Reading a nanobody interface on thioredoxin domain-containing protein 17

The target is thioredoxin domain-containing protein 17 from Lymnaeoidea, a group of pond snails. The protein belongs to the thioredoxin-fold family, whose members are best known for disulfide chemistry.

Target sequence: MNMVRTISVHGYEALTKALSGIQGSVYILFSGSQDEYGVSWCPDCVKAEPVINKNLEKAPSDATFIHCHVGDRNYWKKQDNEFRKDPKFLVKCVPTLLKFGSPQRLEEEQLFKDDLIQMMFEED

The site lies in the C-terminal half of this chain. Its centre is helical, with E109, Q110, D115, L116, M119, M120 and E122. The short strand R105, L106 and E107 runs alongside, and loop residues K92, P103, Q104, K113, E123 and D124 fill in the edges. It is a mixed surface: a greasy patch around L116 and M119, ringed by many acids and a few basic residues.

The binder is a nanobody, numbered here sequentially along its chain.

Starting binder sequence: EVQLVESGGGVVQPGGSLRLSCVASRIISLSSWMAWYRQTPGNQRDWLATISSRGRTVYADSVKGRFTVSRDNAKNTVYLQMNSLRPEDTALYYCRDMDYSYWGQGTLVTVSS

Predicted structure:
Amino acid sequence: MNMVRTISVHGYEALTKALSGIQGSVYILFSGSQDEYGVSWCPDCVKAEPVINKNLEKAPSDATFIHCHVGDRNYWKKQDNEFRKDPKFLVKCVPTLLKFGSPQRLEEEQLFKDDLIQMMFEED
Amino acid sequence: EVQLVESGGGVVQPGGSLRLSCVASRIISLSSWMAWYRQTPGNQRDWLATISSRGRTVYADSVKGRFTVSRDNAKNTVYLQMNSLRPEDTALYYCRDMDYSYWGQGTLVTVSS
């Protein structure tokens, strides 16, 4: 059983700090943050998360999976927020799963498809 | 700059077939994954199929078994073979460079008797 290292970060600063110390392949899921009841404001993120988690074992054995909670909905709606502006990420929507350092990404309803997620984890 | 140009749309009867083409400019030779989408009026674009640089394919359930995506990298072209067309397949069809989110202008497919 492949046991991919998983990390959860909250906000842009935490993400950039986490990235500075990681070796191997890095995959980042960008999701809307959870409210006080533990529920994300992003319904598609809620739907995508179990599908992604189910497929983590397909990722390379040296991979790190980072679940990045981007912030509340008001922050996310600002078109000049850090995740949208940073050329390393250029996140346009949530959920987004990207392979860090590569242009490849899956967005929104694509993250409901096991086969697409598996393809991203298995293709170099 | 990347330009994607779809072609091959038209009017076809239910049960018929069409082959769509998406020609990419030579500048986008770095693109690795390509996809097809379609859009009906008043709705967002629906993802249909993706093909990786190695030719691995994934399909939406609504078109699996009826549509086949393929690519010819020497011609910078991606194809969508659509068989057993139904009236609900009527839409504007787009190709997309999945790596950098470039879109074509679309080609219209109308399925009606």

In the starting model, the binder's W33 (CDR1) covers Q104, M119, M120 and E123 of the target. From CDR2, T50 and V58 reach the greasy patch, S52 hydrogen-bonds to E123, and R54 and R56 form salt bridges with the acids. In CDR3, R96 pairs with E107 and D99 rests against P103. The framework adds W47 on Q110 and L116, and D61 paired with K113. Everything below, structures and verdicts on binding alike, is computed from modelled complexes; nothing was measured.

1. Following R56→H, the complex with the target is predicted to be less stable. In the parent, R56 in CDR2 lies against M119 and forms a salt bridge with E122. The model does not settle on a position for H56, so its new contacts cannot be read. A likely reason is charge: histidine is mostly neutral near physiological pH and makes a poorer partner for an acid. The parent keeps R56.

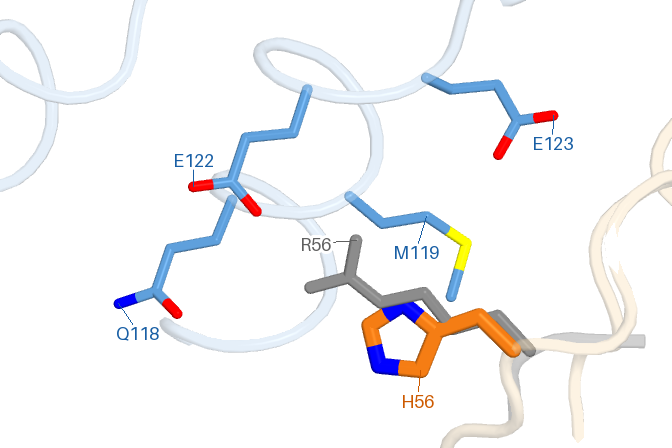
Close-up of R56→H, with the old side chain in gray, the new one in orange and target residues Q118, M119, E122 and E123 in blue. These views use one predicted model apiece and draw its polar contacts as dashes; the discussion ignores those that don't recur across predictions.

2. Annotation for the binder: R56→K is predicted to make it bind the target worse. Lysine keeps the positive charge that should suit E122, yet its placement is again uncertain, and the parent's contacts with M119 and E122 cannot be assumed to survive. Positive charge alone therefore seems not to be enough here; arginine's larger charged group may matter too. R56 stays in the parent.

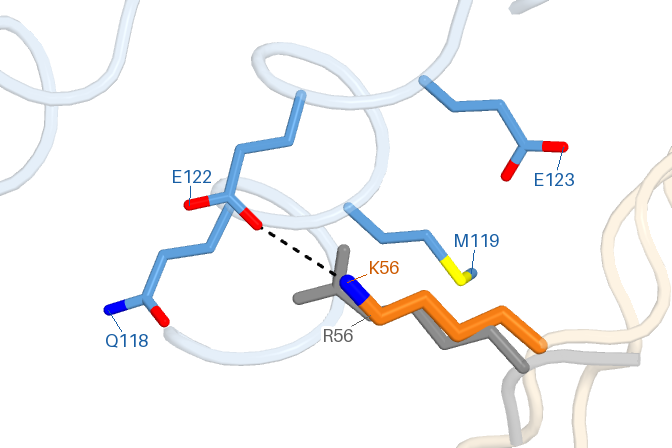
Close-up of R56→K, with target residues Q118, M119, E122 and E123 drawn.

3. M98→D leaves the binder a stronger binder, by prediction. M98 sits in CDR3 and makes only marginal contact with P103, R105 and Q110 of the target. D98 instead hydrogen-bonds to Q110, and neighbouring D99 now also rests against Q104. The probable gain is polarity: an acid can engage the polar Q110 in a way that methionine's side chain cannot. D98 is carried into the new parent.

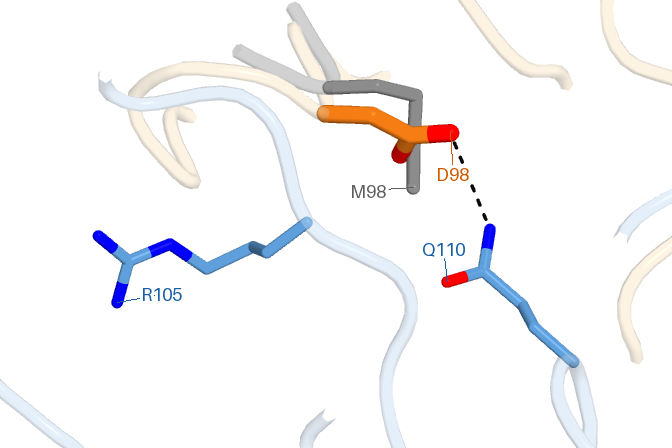
Close-up of M98→D, with target residues R105 and Q110 drawn.

4. Once T50→V is introduced, the binder becomes a weaker binder in the model. T50, in CDR2, touches L116 and M119; V50 holds on to L116 but loses M119. The binder's Y37 also gives up a hydrogen bond to Q110, while W47 gains contact with Q110 and R56 with E123. Valine is close to threonine in size but has no hydroxyl, so lost polarity is a plausible cause. The parent keeps T50.

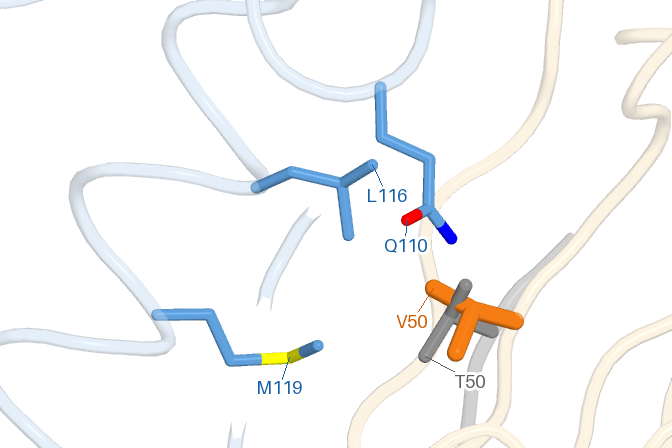
Close-up of T50→V, with target residues Q110, L116 and M119 drawn.

5. For this binder, T50→F is predicted to hinder binding, and by a large margin. The parent's T50 is a small residue set against L116 and M119. Phenylalanine might be expected to enjoy that greasy company, but the model finds no reliable place for it. The simplest inference is that the ring is too bulky for the space, on top of lacking the hydroxyl. T50 remains.

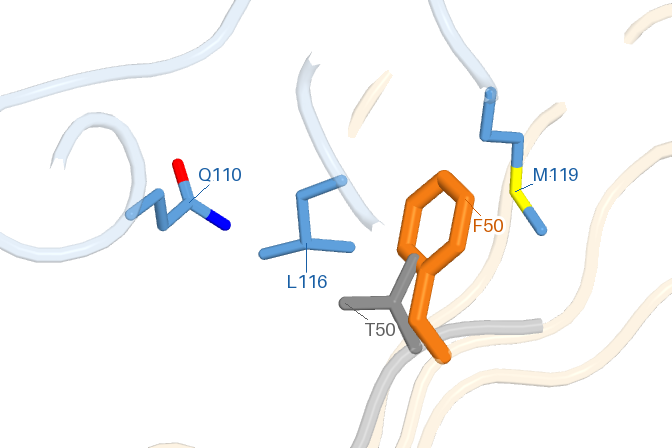
Close-up of T50→F, with target residues Q110, L116 and M119 drawn.

6. According to the structural model, S52→T decreases binding to the target. S52 in CDR2 touches M119 and E123 and hydrogen-bonds to E123. T52 still meets M119, but both contacts with E123 are gone. Threonine also carries a hydroxyl, so the chemistry is not lost outright; its extra methyl group may keep it from sitting as serine does. The parent keeps S52.

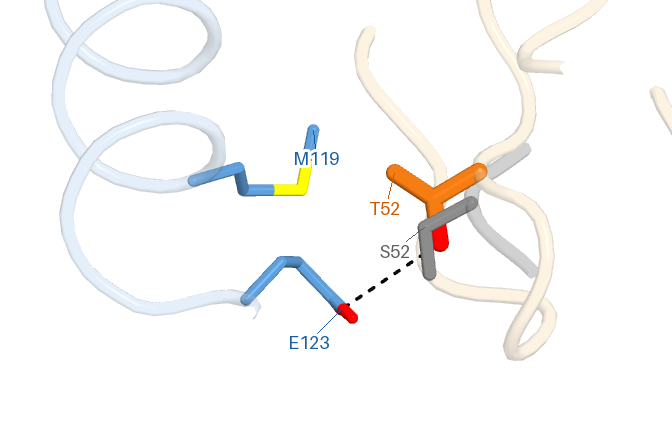
Close-up of S52→T, with target residues M119 and E123 drawn.

7. Following W33→T/T57→W, the complex with the target is predicted to be less stable. W33 in CDR1 spreads over Q104, M119, M120 and E123, whereas T33 only grazes Q104 and M119. At the other position, T57 in CDR2 has slight contact with M119, and W57 finds no lasting partner. R56 also loses both M119 and its salt bridge with E122. Removing a large aromatic surface is a reasonable explanation, but the two mutations cannot be separated. Neither is kept.

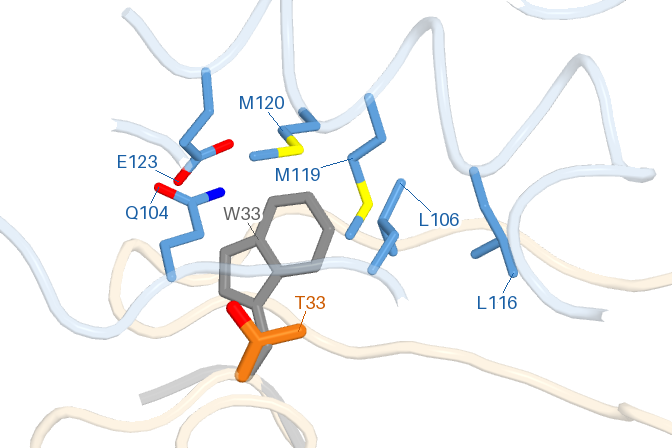
Close-up of W33→T, with target residues Q104, L106, L116, M119, M120 and E123 drawn.

8. Annotation for the binder: D98→N is predicted to make it bind the target better. D98 hydrogen-bonds to Q110. N98 keeps that bond and adds another from its side chain to the backbone of the target's R105. Asparagine is nearly the same size as aspartate but uncharged, and its amide can both donate and accept hydrogen bonds, which may suit this polar spot better. The parent now carries N98.

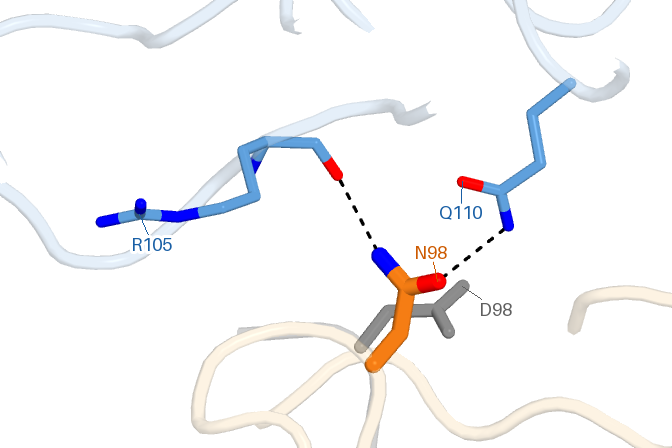
Close-up of D98→N, with target residues R105 and Q110 drawn.

9. W33→F is predicted to leave the binder an equally good binder. F33 still covers Q104, M119 and M120; it gives up E123 and picks up L106. Around it, S32 gains a hydrogen bond to Q104, and the backbones of D99 and Y100 gain bonds to R105 and K92, while D99 no longer rests against Q104. An aromatic ring of either size seems able to serve here. With no gain predicted, the parent keeps W33.

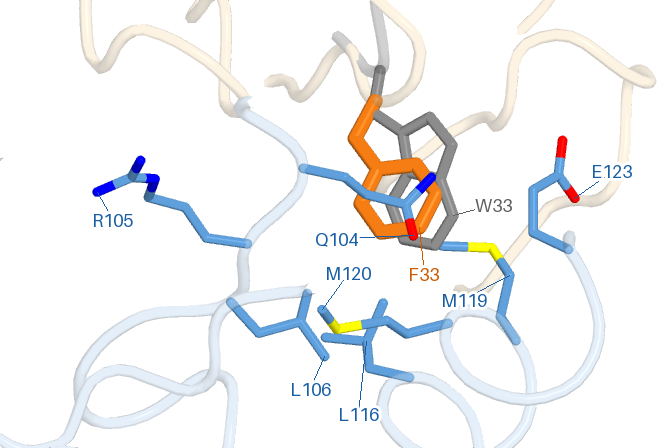
Close-up of W33→F, with target residues Q104, R105, L106, L116, M119, M120 and E123 drawn.

10. Once S53→D/R56→Y is introduced, the binder becomes a much weaker binder in the model. S53 in CDR2 has only slight contact with E123, while R56 sits against M119 and pairs with E122. Neither new side chain is placed with confidence. The pair removes a positive charge and adds a negative one beside an acidic stretch of the target, which should be unfavourable, though the share owed to each mutation is unknown. S53 and R56 both stay.

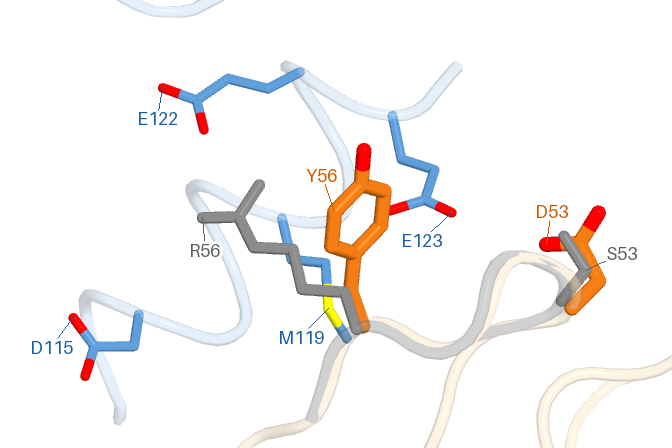
Close-up of S53→D/R56→Y, laid onto the parent's pose, with target residues D115, M119, E122 and E123 drawn.

11. For this binder, Y100→W is predicted to be binding-neutral. Y100 in CDR3 lies against P103 of the target, and W100 does the same. The one other change is that V58 now also touches K113. Exchanging one aromatic for another appears to preserve what matters next to the proline. The parent keeps Y100.

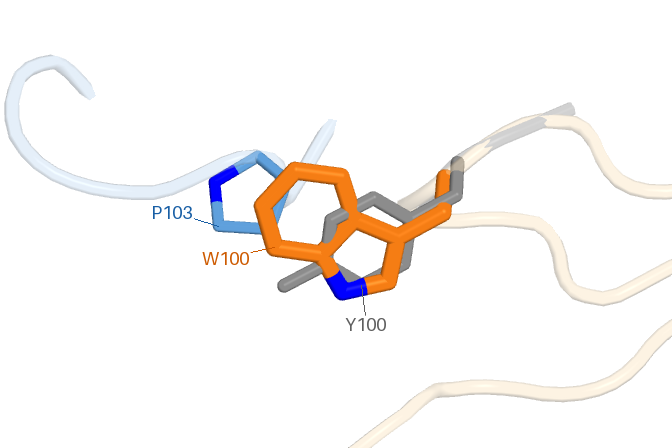
Close-up of Y100→W, with target residue P103 drawn.

12. According to the structural model, R54→T leaves binding to the target unaffected. In the parent, R54 in CDR2 touches E123, and its backbone hydrogen-bonds to the same residue. T54 keeps both contacts and adds a hydrogen bond from its side chain to E123. That bond may make up for the lost positive charge. R54 remains in the parent.

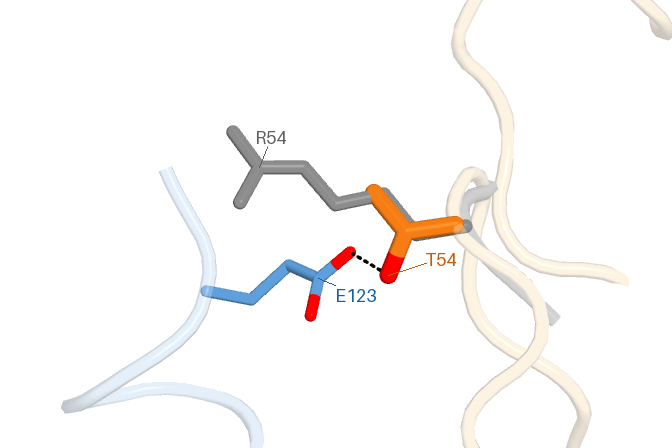
Close-up of R54→T, with target residue E123 drawn.

13. Following S52→N/Y100→N, the complex with the target is predicted to be less stable. N52 keeps the hydrogen bond to E123 and the contact with M119, but N100 has no lasting contact where Y100 rested on P103. S32 and W33 gain hydrogen bonds to E123, while R54 loses its contacts there and D99 leaves Q104. The missing aromatic at position 100 is a fair suspect, but the mutations were made together. Neither is carried forward.

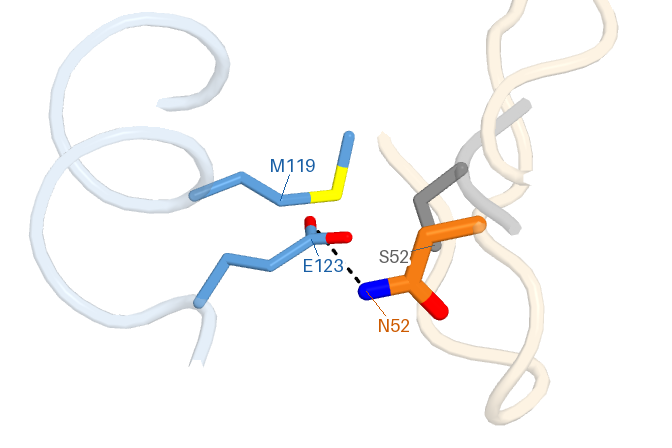
Close-up of S52→N, with target residues M119 and E123 drawn.

14. S53→T/S101→G is predicted to leave the binder a stronger binder. The direct contacts hardly change: position 53 still only brushes E123, and position 101, in CDR3, only brushes K92. Nearby, the backbone of Y100 gains a hydrogen bond to K92, while D46 now sits close to the like-charged E109. These contacts do not clearly explain the gain, nor do they show which mutation brings it. Both T53 and G101 enter the parent.

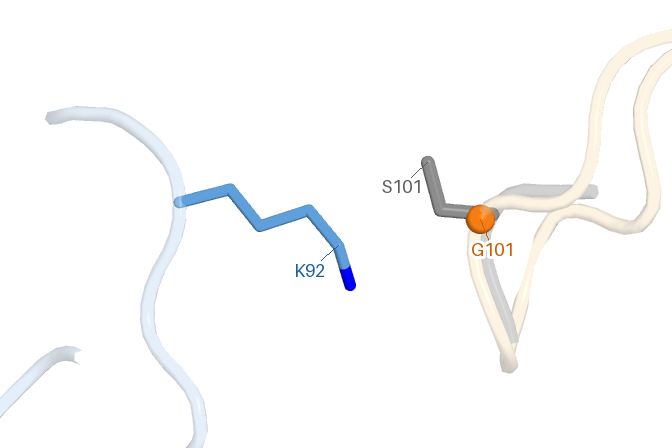
Close-up of S101→G, with target residue K92 drawn.

15. Annotation for the binder: V58→D is predicted to make it bind the target better. V58 in CDR2 touches K113, D115, L116 and M119. D58 keeps the first three and loses M119, and it sits near D115, which has the same charge. Contacts are also lost elsewhere: S52 with M119, and the backbone bonds of R54 to E123 and Y100 to K92. The likeliest benefit is an acid placed beside the basic K113, enough to outweigh these costs. The parent now has D58.

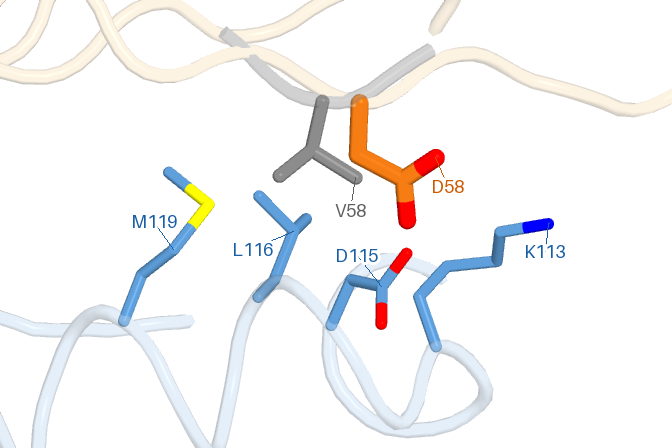
Close-up of V58→D, with target residues K113, D115, L116 and M119 drawn.

16. Once D58→P is introduced, the binder becomes a far weaker binder in the model. P58 meets L116 and M119 but leaves K113 and D115. Y37 gains a hydrogen bond to Q110 and S52 regains M119, while T50 loses its own bond to Q110. Proline has no charge to offer K113, and its rigid ring may also disturb the loop. D58 stays.

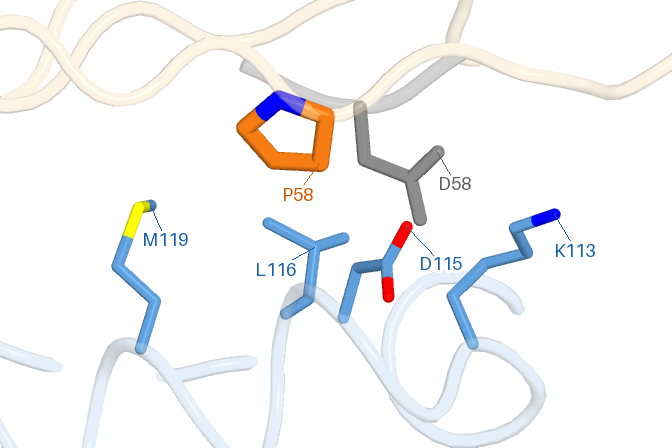
Close-up of D58→P, with target residues K113, D115, L116 and M119 drawn.

17. For this binder, D99→R is predicted to hinder binding severely. D99 in CDR3 rests on P103 and Q104; R99 keeps only P103. Y100 loses its contact with P103, and D58 its contact with K113. The mutation replaces a negative charge with a positive one in a region that includes the target's R105, so repulsion is a plausible cause. The parent keeps D99.

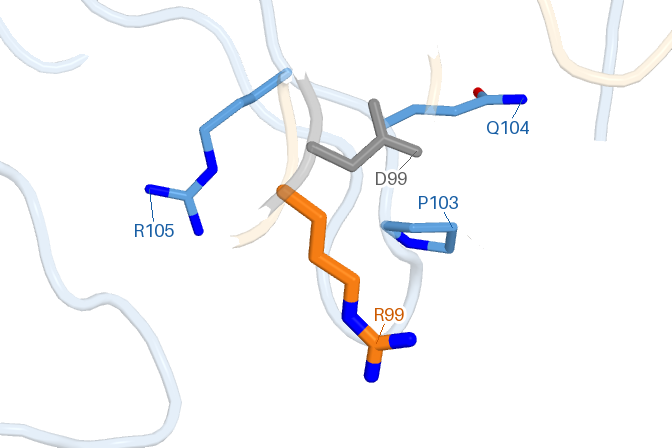
Close-up of D99→R, with target residues P103, Q104 and R105 drawn.

18. According to the structural model, D58→T strongly decreases binding to the target. T58 still touches D115 and L116 but not K113. T50 gains M119 and the backbone of Y100 gains K92, while W33 loses L106 and W47 loses E109 and Q110. Threonine is polar but uncharged, so the result again suggests that the negative charge near K113 is what counts. D58 remains.

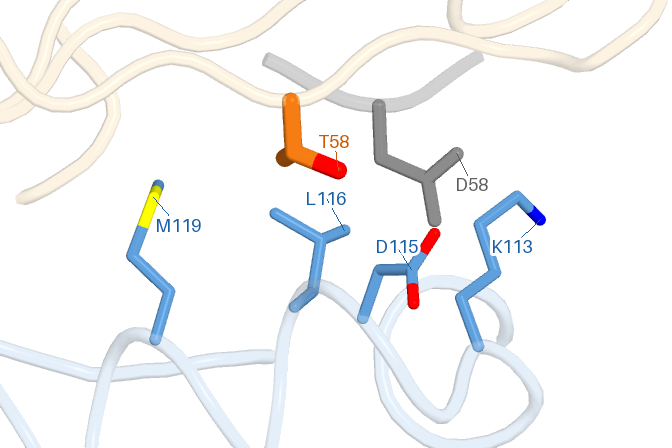
Close-up of D58→T, with target residues K113, D115, L116 and M119 drawn.

19. Following N98→M, the complex with the target is predicted to be far less stable. N98 hydrogen-bonds to Q110 and to the backbone of R105. M98 has no dependable position, and its side chain is a poor substitute for either bond. This fits a preference for a polar group at this spot. The parent keeps N98.

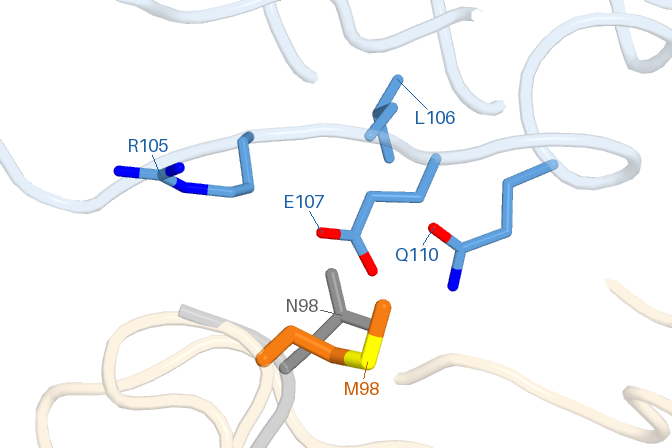
Close-up of N98→M, laid onto the parent's pose, with target residues R105, L106, E107 and Q110 drawn.

The best design overall is therefore the mutant from trial 15, which carries M98→N, S53→T, S101→G and V58→D relative to the start. It is predicted to bind far better than the starting nanobody, and its modelled interface is confident.

Final binder sequence: EVQLVESGGGVVQPGGSLRLSCVASRIISLSSWMAWYRQTPGNQRDWLATISTRGRTDYADSVKGRFTVSRDNAKNTVYLQMNSLRPEDTALYYCRDNDYGYWGQGTLVTVSS

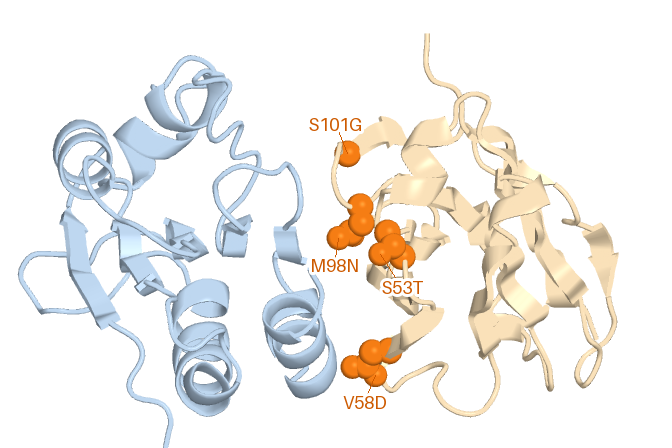
The whole final complex, with the target in pale blue, the binder in pale orange and the side chains that differ from the start as orange spheres.

What this target wants from a binder, as far as the predictions go, is a set of matched side chains around a small greasy centre. Position 98 favors a polar, hydrogen-bonding residue facing Q110 and R105: asparagine ranks above aspartate, and methionine falls behind both. Position 58 favors an acid near K113; valine, threonine and proline all do worse, even though aspartate has D115 close by.

Position 56 favors arginine, facing M119 and E122. Lysine and histidine both weaken the predicted binding, and tyrosine does so in company with S53→D. Position 50 favors the small, polar threonine, with valine worse and phenylalanine much worse. Position 52 favors serine near E123; threonine is worse, and asparagine was tried only alongside Y100→N.

Aromatic residues suit positions 33 and 100. Tryptophan and phenylalanine are equivalent at 33, as are tyrosine and tryptophan at 100. Losing the aromatic looks harmful at both, though each such loss came paired with another mutation. Position 54 is more forgiving, since threonine matches arginine there. Position 99 should not become arginine. The gain from S53→T and S101→G is worth keeping as a pair, without assigning it to either.

The predictions thus favor avoiding bulk at position 50, positive charge at 99, and uncharged residues at 58. They also favor checking each new side chain against the charge of its nearest target neighbours before adding greasy surface.